# Editing a minibinder against an endo-chitosanase

The target was an endo-chitosanase from Aspergillaceae.

Target sequence: MPIKNFASCLALSLAVCGTAMGQKVNGADYNKPDGGPPAKFFQASSSIPVAAIQAAAAKASKVPSHATYPIGQGSTKSTIHSDWAGFSEGAAFSFIADMDVDCDGLNHGCKGNPDGQKETNWGALSAYEVPFIVIPQEFLDANKGTLKGNAVAAVICNGKMFYGIFGDSNGDSPQVTGEASWLMARTCFPEEDLNGNKGHTAADVTYIVFTGDKAVLPSSALNKNYITNFDTLRSMGDSLVGALAKNLNLGGGGGNPPTTLTTTSIPEPTGGSGSCSWPGHCAGEDNHNPPLDSSEEREGQDQEEE

Starting binder sequence: LEFLKGYRPRITKRFKVGDFIALRLFLQRKDDDDPDNAEVRFFLFDLKTGELTELTEEEELEYRDAYNRQ

Modelled complex:
């Protein structure tokens, strides 16, 4: 049925294009260096006590095995901490590092990335469209029972918190930490014009990666290349960070009226569950894109000991 | 390793499966500064014997998938 006729374009699969479609991969504005979703699509709720969480992360002291890595190419190191790893809800690892740009995956040919690889660990994520973080392979190896691929992450940069996923690993010699996707880096530091050869060098970025099967972004919101539902990412992120803040006895969500931040800002996109998350990115509950192999295998395998 | 002669090798990924490590290598020729001419090659390291054998891209992805199932 022609799309132009429709109140009734729901009569068959044609009608659900806006709610059921995966992201377009070859539209004019899609999958380009500046084409990614706006920051508010993966920004933490204003009720999240970002400054208090950042301060708590700076006081972390418990060091698991294989947890200390250089940042960038200098002598400065970052240590991944396990102070929060034992919570029943909102369990996480945390660390403070710089932010280098990772373009591995779909956008491996990005500016400044001559060693870009076509895959990420659990697919081939778009660095332009997906906010993801990178963890050293050695740390992943040491924590495979708890640290899961596509787990929700929270990044604190410039006093703001943005959600992403653990999407890739660093296997360099030596391995480094303090890496995030093109989108995450340019969202954190939009004035710095970051690229694969130009990172944010100050060690002032807080990374939080949530653990366990409940932290994994489901295949209904993620395929091998893209996050297909940013409302799911934000909802899971707010829930996990909220549980973390509660376990730390932080005053998250108690102070502001519901209208303070949502009514004083530009109206947010109406990308409700199963609908377009922003222009050109209509995914919803339709998973016509192939499911991620690692997501399905991970669900089936994560409870077995290695 | 003789097959790496003439390259500046860099390990970019490691997938440990049992007694094996599957490796991704970024191989830049010592006499070629253009990174677009670099090669990506794949190897299996046997932890028990110390042997290193070349993998196809498909074989390396099978090790990645096995690693992810652990």
């Amino acid at each position: 049925m022609p799309i132009k006729n429709f109140a009734s374009c729901l009569a068959l699969s044609l009608a659900v294009c806006g709610t059921a479609m995966g992201q377009k991969v070859n539209g004019a504005d899609y999958n380009k260096p500046d084409g990614g979703p706006p920051a508010k699509f993966f920004q933490a709720s204003s009720s999240i006590p970002v400054a208090a969480i950042q301060a708590a992360a700076a006081k972390a002291s418990k060091v698991p095995s294989h947890a200390t890595y250089p940042i960038g190419q200098g002598s400065t190191k970052s240590t991944i901490h396990s102070d929060w790893a034992g919570f029943s809800e909102g369990a996480a690892f945390s660390f403070i590092a710089d932010m280098d740009v990772d373009c591995d995956g779909l956008n491996h040919g990005c500016k400044g990335n001559p060693d870009g690889q076509k895959e990420t660990n659990w697919g081939a994520l778009s660095a332009y469209e997906v906010p993801f973080i990178v963890i050293p392979q050695e740390f992943l190896d040491a924590n495979k029972g708890t640290l899961k691929g596509n787990a929700v992450a929270a990044v604190i940069c410039n006093g703001k918190m943005f959600y992403g996923i653990f999407g890739d690993s660093n296997g360099d010699s030596p391995q480094v930490t303090g890496e995030a996707s093109w989108l995450m880096a340019r969202t954190c530091f939009p004035e710095e014009d970051l690229n694969g050869n130009k990172g944010h060098t100050a060690a002032d970025v807080t990374y939080i990666v949530f653990t366990g099967d409940k932290a994994v972004l489901p295949s209904s919101a993620l395929n091998k290349n893209y996050i297909t539902n940013f409302d799911t990412l934000r909802s899971m992120g707010d829930s996990l960070v909220g549980a973390l803040a509660k376990n730390l006895n932080l005053g998250g969500g108690g102070g502001n009226p519901p209208t303070t931040l949502t009514t004083t800002s530009i109206p947010e996109p109406t990308g409700g569950s199963g609908s377009c998350s922003w222009p050109g990115h209509c995914a919803g509950e339709d998973n016509h894109n192939p499911p991620l192999d690692s997501s399905e295998e991970r669900e089936g395998q994560d409870q077995e000991e290695e | 390793l003789e097959f790496l002669k003439g390259y500046r090798p860099r390990i970019t990924k490691r997938f440990k499966v049992g007694d094996f490590i599957a490796l991704r290598l970024f191989l830049q020729r010592k006499d070629d500064d253009d990174p677009d001419n670099a090669e990506v090659r794949f190897f299996l390291f046997d932890l028990k014997t110390g042997e290193l054998t070349e993998l196809t891209e498909e074989e390396e992805l099978e090790y990645r998938d096995a690693y992810n199932r652990q």

Every gain, loss or lack of change described here, like every structure, was computed rather than measured.

## I11H and R24L

The first mutant edited the binder's first and second strands with I11H and R24L. Neither old residue had reliable contacts, because the starting design had no well-defined position on the target. The modelled interaction got weaker. The mutant was just as hard to place, so no contact explained the decline, and the start remained the running best.

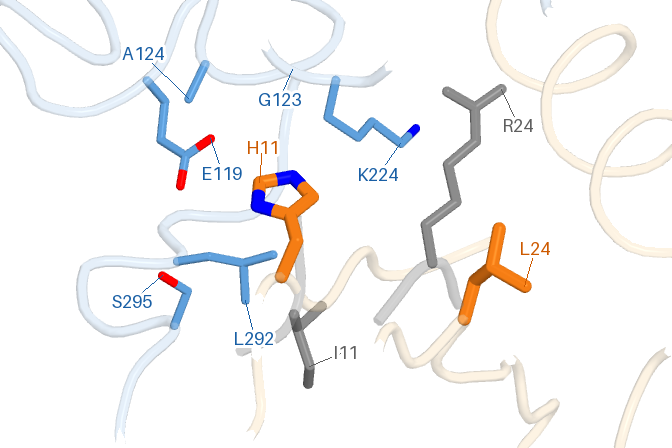
I11H and R24L with target E119, G123 and K224, the old binder laid onto the new pose; in the close-ups, old side chains are gray, new ones orange and target residues blue. Each close-up shows one of several predicted models, with close polar atoms joined by dashes; the text follows the consensus of the predictions, so the two can differ.

## R14I and Q70R

R14I put a branched hydrocarbon on the first strand, and Q70R added a positive charge at the binder's C-terminus. Neither original side chain had a known partner. The predicted effect was negative. No dependable pose emerged to suggest a reason, and both edits were dropped.

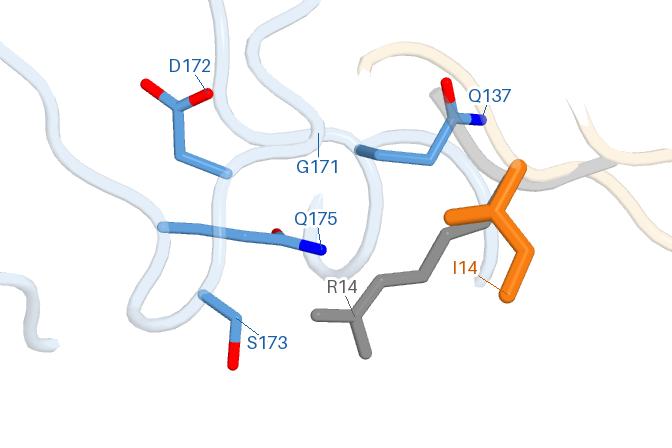
R14I with target Q137, G171 and Q175.

## K13R and Y67V

K13R kept a positive charge on the first strand, while Y67V removed an aromatic ring from the binder's helix. The contacts of both old residues were undefined. This mutant was a poorer predicted binder than the start. Its placement also stayed uncertain, and the loss could not be assigned to either edit.

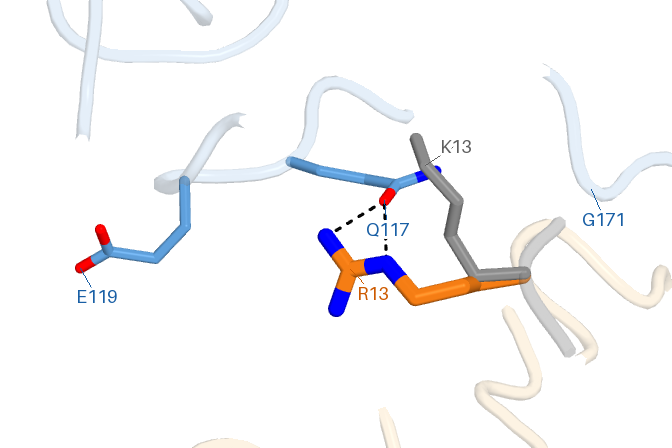
K13R with target Q117, E119 and G171, the old binder laid onto the new pose.

## R10K and K13E

Two first-strand residues without established contacts changed next: R10K preserved a charge, and K13E reversed one. Together they weakened the modelled interaction. The binder still had no settled position that could show why, and the start was kept.

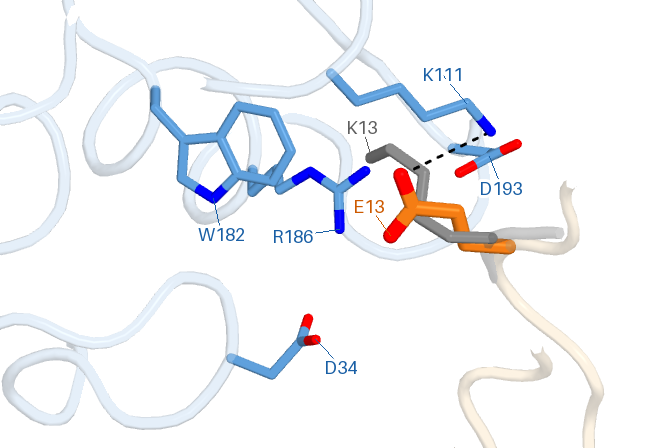
K13E with target D34, K111 and R186, the old binder laid onto the new pose.

## I11R and R14H

I11R introduced a long, charged side chain on the first strand, and R14H replaced one with a small polar ring. Neither old residue had identifiable partners. The pair had a negative predicted effect and was discarded. Without a trustworthy pose, the cause remained open.

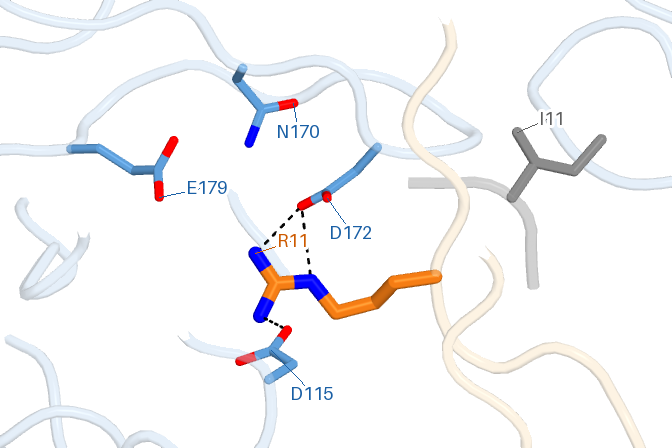
I11R with target D115, D172 and E179, the old binder laid onto the new pose.

## R14F and L47Y

R14F placed an aromatic ring on the first strand, and L47Y placed another in a binder loop. The old side chains had no defined contacts. The modelled interaction got stronger, and this mutant became the running best.

The binder now had a credible pose. F14 lay against target Q137, G171 and Q175, while Y47 made no consistent contact. A flat, nonpolar ring may suit a surface of exposed glycine backbone and glutamine side chains. That would fit the poorer mutants with isoleucine or histidine here, although every change at position 14 came with a second edit.

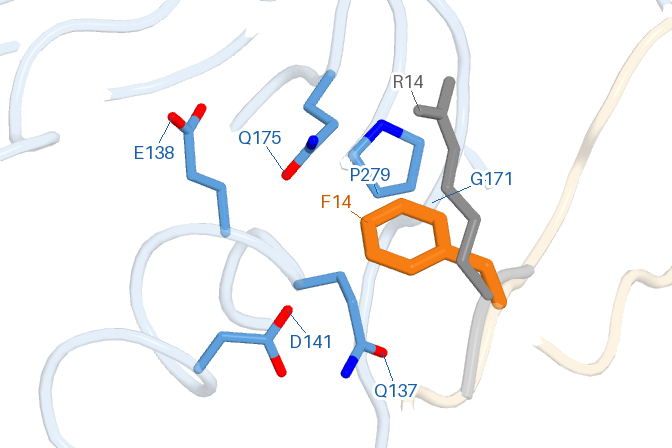
R14F with target Q137, G171 and Q175, the old binder laid onto the new pose.

## K16I and R64N

This mutant combined K16I, at a first-strand position with no regular partner, with R64N in the helix. R64 had hydrogen-bonded to the backbone of target T120, N121 and G123 and rested against N121. The predicted effect was strongly negative, and the running best stood.

The binder could no longer be placed reliably. Arginine can reach into a loop and donate hydrogen bonds to several backbone carbonyls. Asparagine is also a donor but was probably too short, though K16I may have contributed.

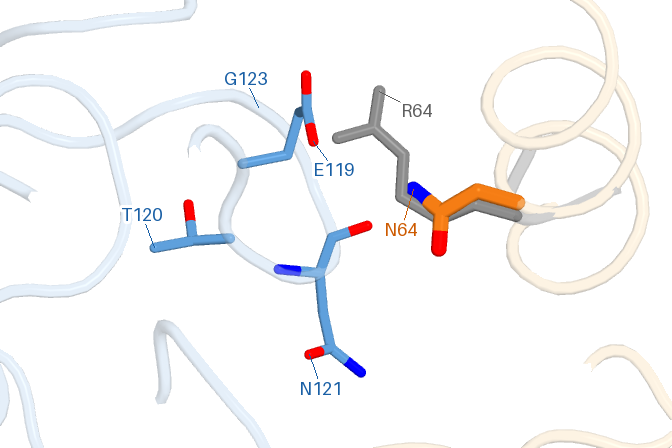
R64N with target T120, N121 and G123, the mutant laid onto the earlier design's pose.

## L52R and Y67L

L52R changed a fourth-strand residue with no lasting target contact, and Y67L changed one in the helix. Y67 had hydrogen-bonded to target Q137 and D141, packed against L140, D141 and K144, and made a backbone hydrogen bond to K144. The result was a much poorer predicted binder, which was set aside.

No clear pose survived. Leucine lacks both the broad ring and the hydroxyl that appeared to suit this partly polar target helix. The charge at position 52 might also have disturbed the binder's fold.

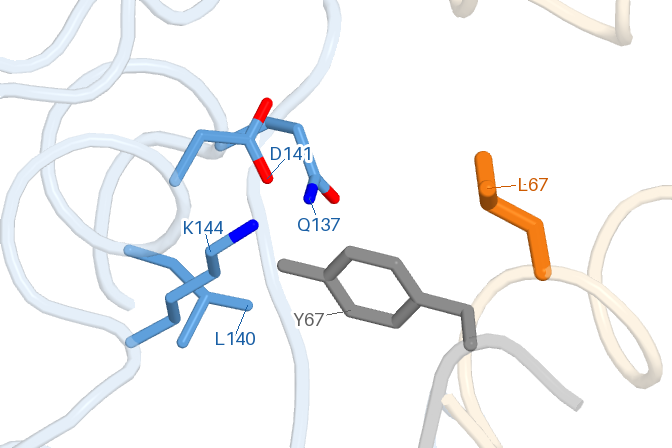
Y67L with target Q137, L140, D141 and K144.

## F26Y and R64V

F26Y added a hydroxyl to a second-strand ring that had rested on target P114 and D115. R64V replaced the arginine bonded to the backbone of target T120, N121 and G123. The modelled interaction became far weaker, and neither edit was kept.

The pose became uncertain. Valine's side chain cannot donate hydrogen bonds, so losing the arginine was again a plausible cause. The effect of F26Y could not be separated.

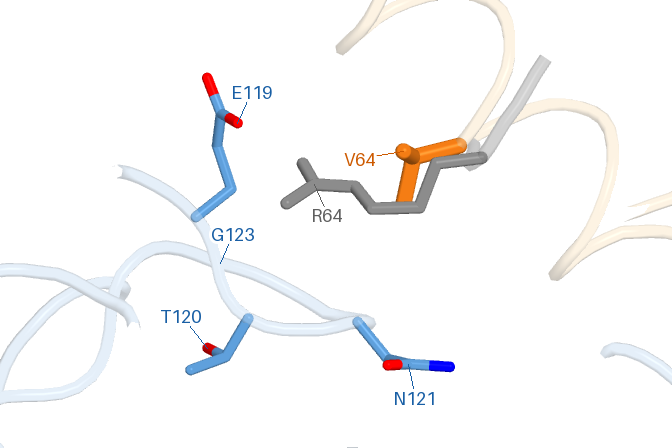
R64V with target E119, T120, N121 and G123.

## F20Y and P35E

F20Y added a hydroxyl at a second-strand position with no stable target contact. P35E replaced a loop proline that had packed against target P114. The predicted effect was strongly positive, and the mutant became the running best.

Y20 still had no steady partner, and E35 only grazed P114, but the pose shifted. Binder I11 gained a backbone-to-backbone hydrogen bond with target S173, the backbone of T12 bonded to target Q117, and K13 packed against Q117. T12 lost its backbone pairing with target G171, and R64 its bond to the backbone of target N121. The edited residues' own contacts did not explain the gain. Replacing a rigid proline may have let the first strand seat better.

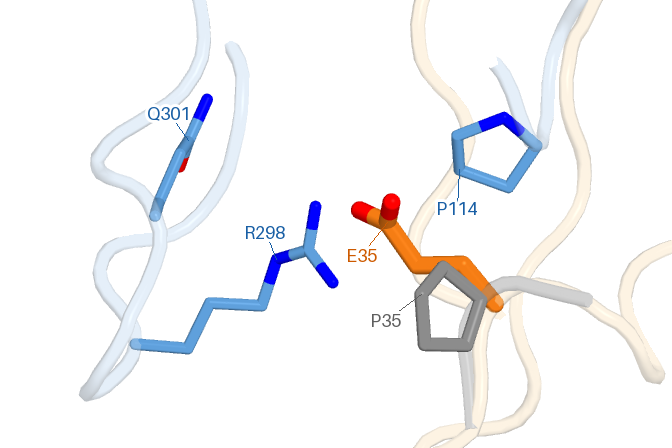
P35E with target P114, R298 and Q301.

## F45E and N68P

F45E put a charge on the third strand, where the phenylalanine had no consistent target contact. N68P replaced a helix residue that had hydrogen-bonded to the backbone of target N121 and both bonded to and packed against W122. This mutant was a far poorer predicted binder and was not carried forward.

It adopted a different pose, with E45 against target T260 and bonded to the backbone of L261, and P68 against target G271. Proline lacks asparagine's side-chain amide and tends to disrupt helices, which may have undone the original fit. Glutamate could also have unsettled the binder's own packing.

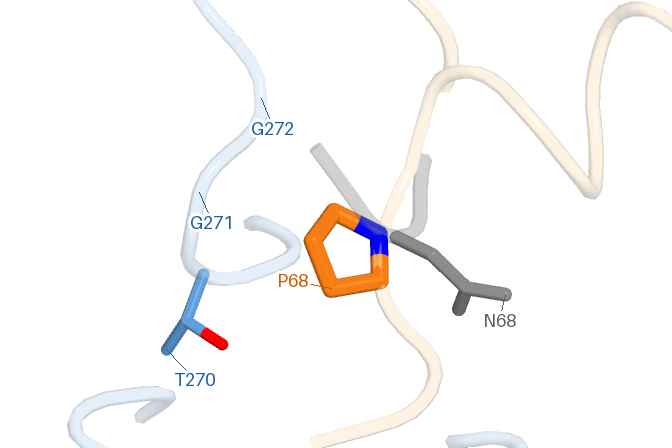
N68P with target T270, G271 and G272, the old binder laid onto the new pose.

## F15L and F45A

F15L and F45A each removed a ring from a binder strand. F15 had only brushed target N121 and Q137, and F45 had no regular partner. The modelled interaction weakened sharply, leaving the running best in place.

The mutant had no dependable pose. Such light contacts hardly explained the loss, so one or both rings may have supported the binder's fold.

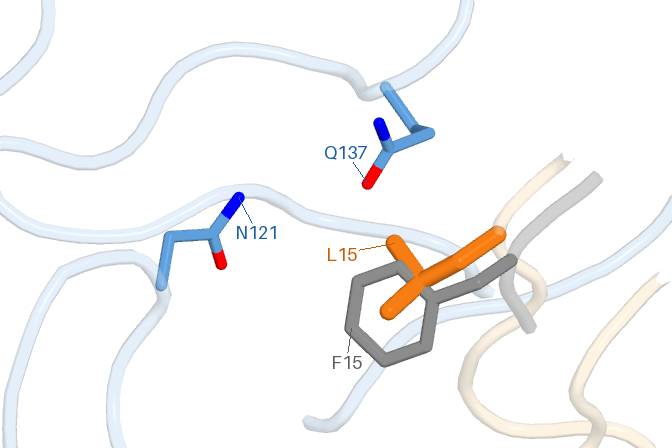
F15L with target N121 and Q137.

## K16E and R64T

K16E reversed the charge of a residue in faint contact with target D141, and R64T shortened the helix arginine. In the running best, R64 formed a salt bridge with target E119, bonded to the backbone of T120 and G123, and packed against N121. The pair had a large negative predicted effect and was dropped.

The binder's position was no longer clear. Threonine offers neither arginine's reach nor its charge, and E16 may have been repelled by D141. Either could account for the decline.

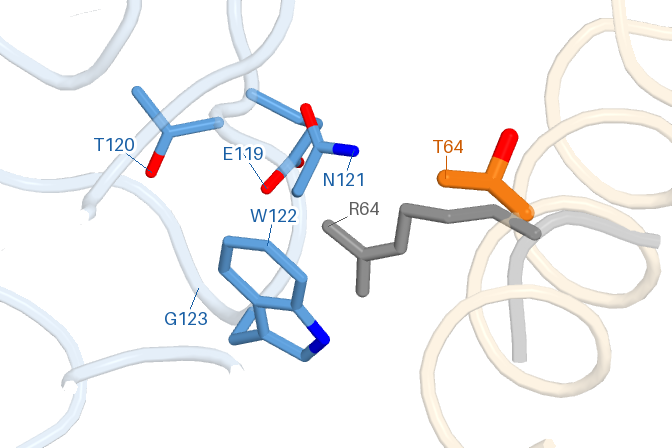
R64T with target E119, T120, N121 and G123, the mutant laid onto the earlier design's pose.

## L25I and R64I

L25I was a conservative second-strand edit at a position without steady target contact. R64I put a hydrocarbon in place of the arginine that engaged target E119 and the neighboring loop backbone. The modelled interaction got much weaker, and the running best was retained.

Again no reliable pose was found. Asparagine, valine, threonine and isoleucine at position 64 had now all accompanied large losses, each with a different second edit. None isolated the position, but the pattern pointed to a need for a long, positively charged donor.

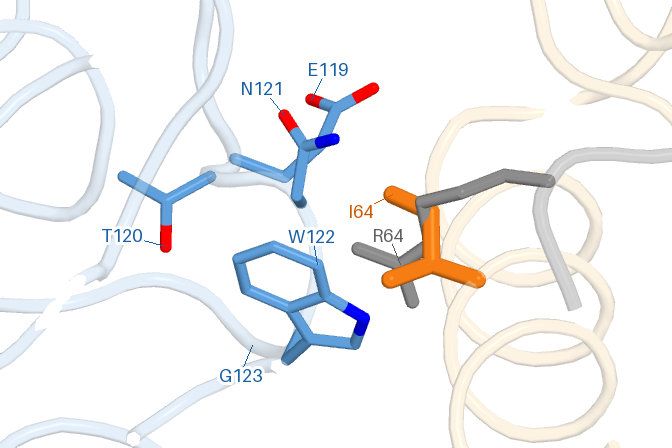
R64I with target E119, T120, N121 and G123.

## L25K and Q70R

L25K and Q70R each added a positive charge. L25 had no persistent target partner, and Q70 only skimmed target K144. The mutant was a much poorer predicted binder, and both edits were discarded.

It lost its defined pose, for reasons the old contacts did not reveal. Lysine may have disrupted packing within the binder, or R70 may have been repelled by K144.

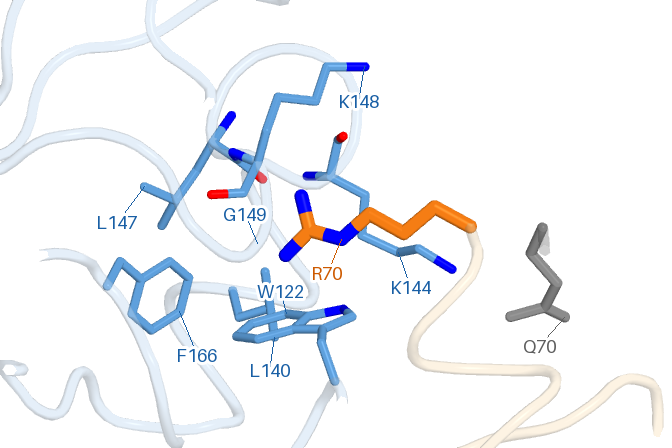
Q70R with target W122, K144 and K148, the mutant laid onto the earlier design's pose.

## I11T and E60F

I11T added a hydroxyl at a first-strand position whose backbone paired with that of target S173. E60F replaced a helix residue with no consistent target contact. The predicted effect was positive, and this became the running best.

T11 kept the backbone pairing and added a hydrogen bond to target W278, while F60 found no steady partner. The pose shifted, bringing binder I21, L23 and F45 against W278. Threonine is compact and branched like isoleucine, and its hydroxyl may have helped position the tryptophan against this nonpolar patch. A contribution from E60F could not be excluded.

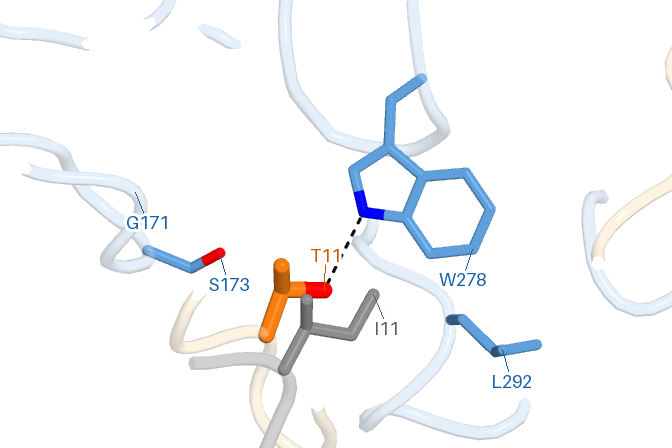
I11T with target G171, S173 and W278.

## F15Y and Y67S

F15Y added a hydroxyl to a ring that packed against target N121 and Q137. Y67S shrank the tyrosine that hydrogen-bonded to target Q137 and D141 and lay against D141 and K144. The modelled interaction became far weaker, so the running best was unchanged.

Y15 hydrogen-bonded to N121 and still touched Q137, but S67 kept only the backbone bond to K144. The pose shifted: binder R10 gained a salt bridge with target D115, R24 bonded to the D115 backbone, and T12 paired with the target G171 backbone. Meanwhile, binder T11, T12 and K13 lost hydrogen bonds to target W278, Q117 and S169, respectively. Serine was probably too short to replace tyrosine, consistent with the poorer valine and leucine mutants, though F15Y may have shared responsibility.

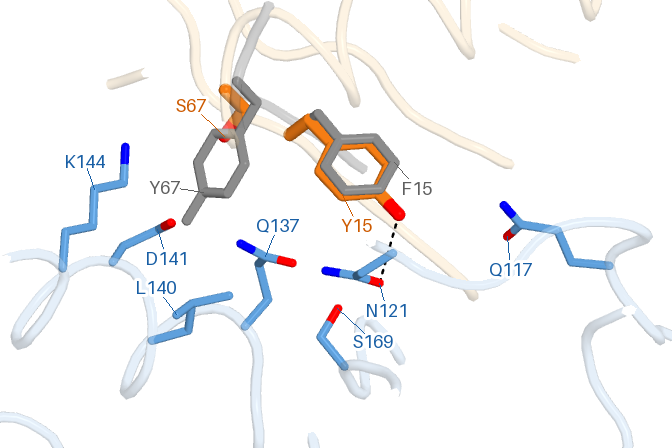
Y67S and F15Y with target N121, Q137, D141 and K144.

## The overall best design

The best design carried I11T, R14F, F20Y, P35E, L47Y and E60F. It was a far better predicted binder than the start, and its modelled interface was well defined.

Final binder sequence: LEFLKGYRPRTTKFFKVGDYIALRLFLQRKDDDDEDNAEVRFFLFDYKTGELTELTEEEFLEYRDAYNRQ

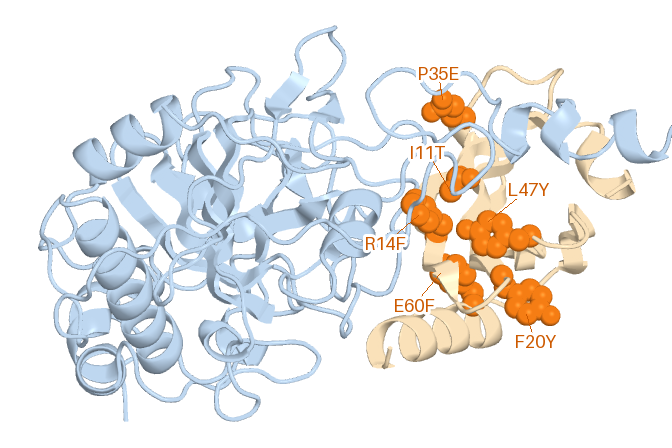
The whole final complex, with the target pale blue, the binder pale orange and side chains that differ from the start as orange spheres.

## What this target wants from a binder

The predictions favored a first strand that paired its backbone with target S173 and G171 through binder positions 11 and 13. A small hydroxyl side chain at 11 reached target W278. Lysine at 13 formed a salt bridge with target D168 and hydrogen-bonded to N121 and S169. Aromatic rings at 14 and 15 covered the surface around target Q137, and lysine at 16 paired with target D141.

On the other strands, the favored design offered nonpolar I21, L23 and F45 to target W278, with R24 and F26 engaging target D115. On the helix, the most consistent preferences were arginine at 64, for target E119 and the adjoining backbone, and tyrosine at 67, for target Q137, D141 and K144. Binder N68 hydrogen-bonded to target N121 and W122, while E57 paired with target K118 and L61 rested on target E119.

The predictions argued against shortening R64 or Y67, putting proline at 68, removing the rings at 15 and 45, or placing a charge at 25 or 52. Because every edit came paired with another, these remained inferences about individual positions.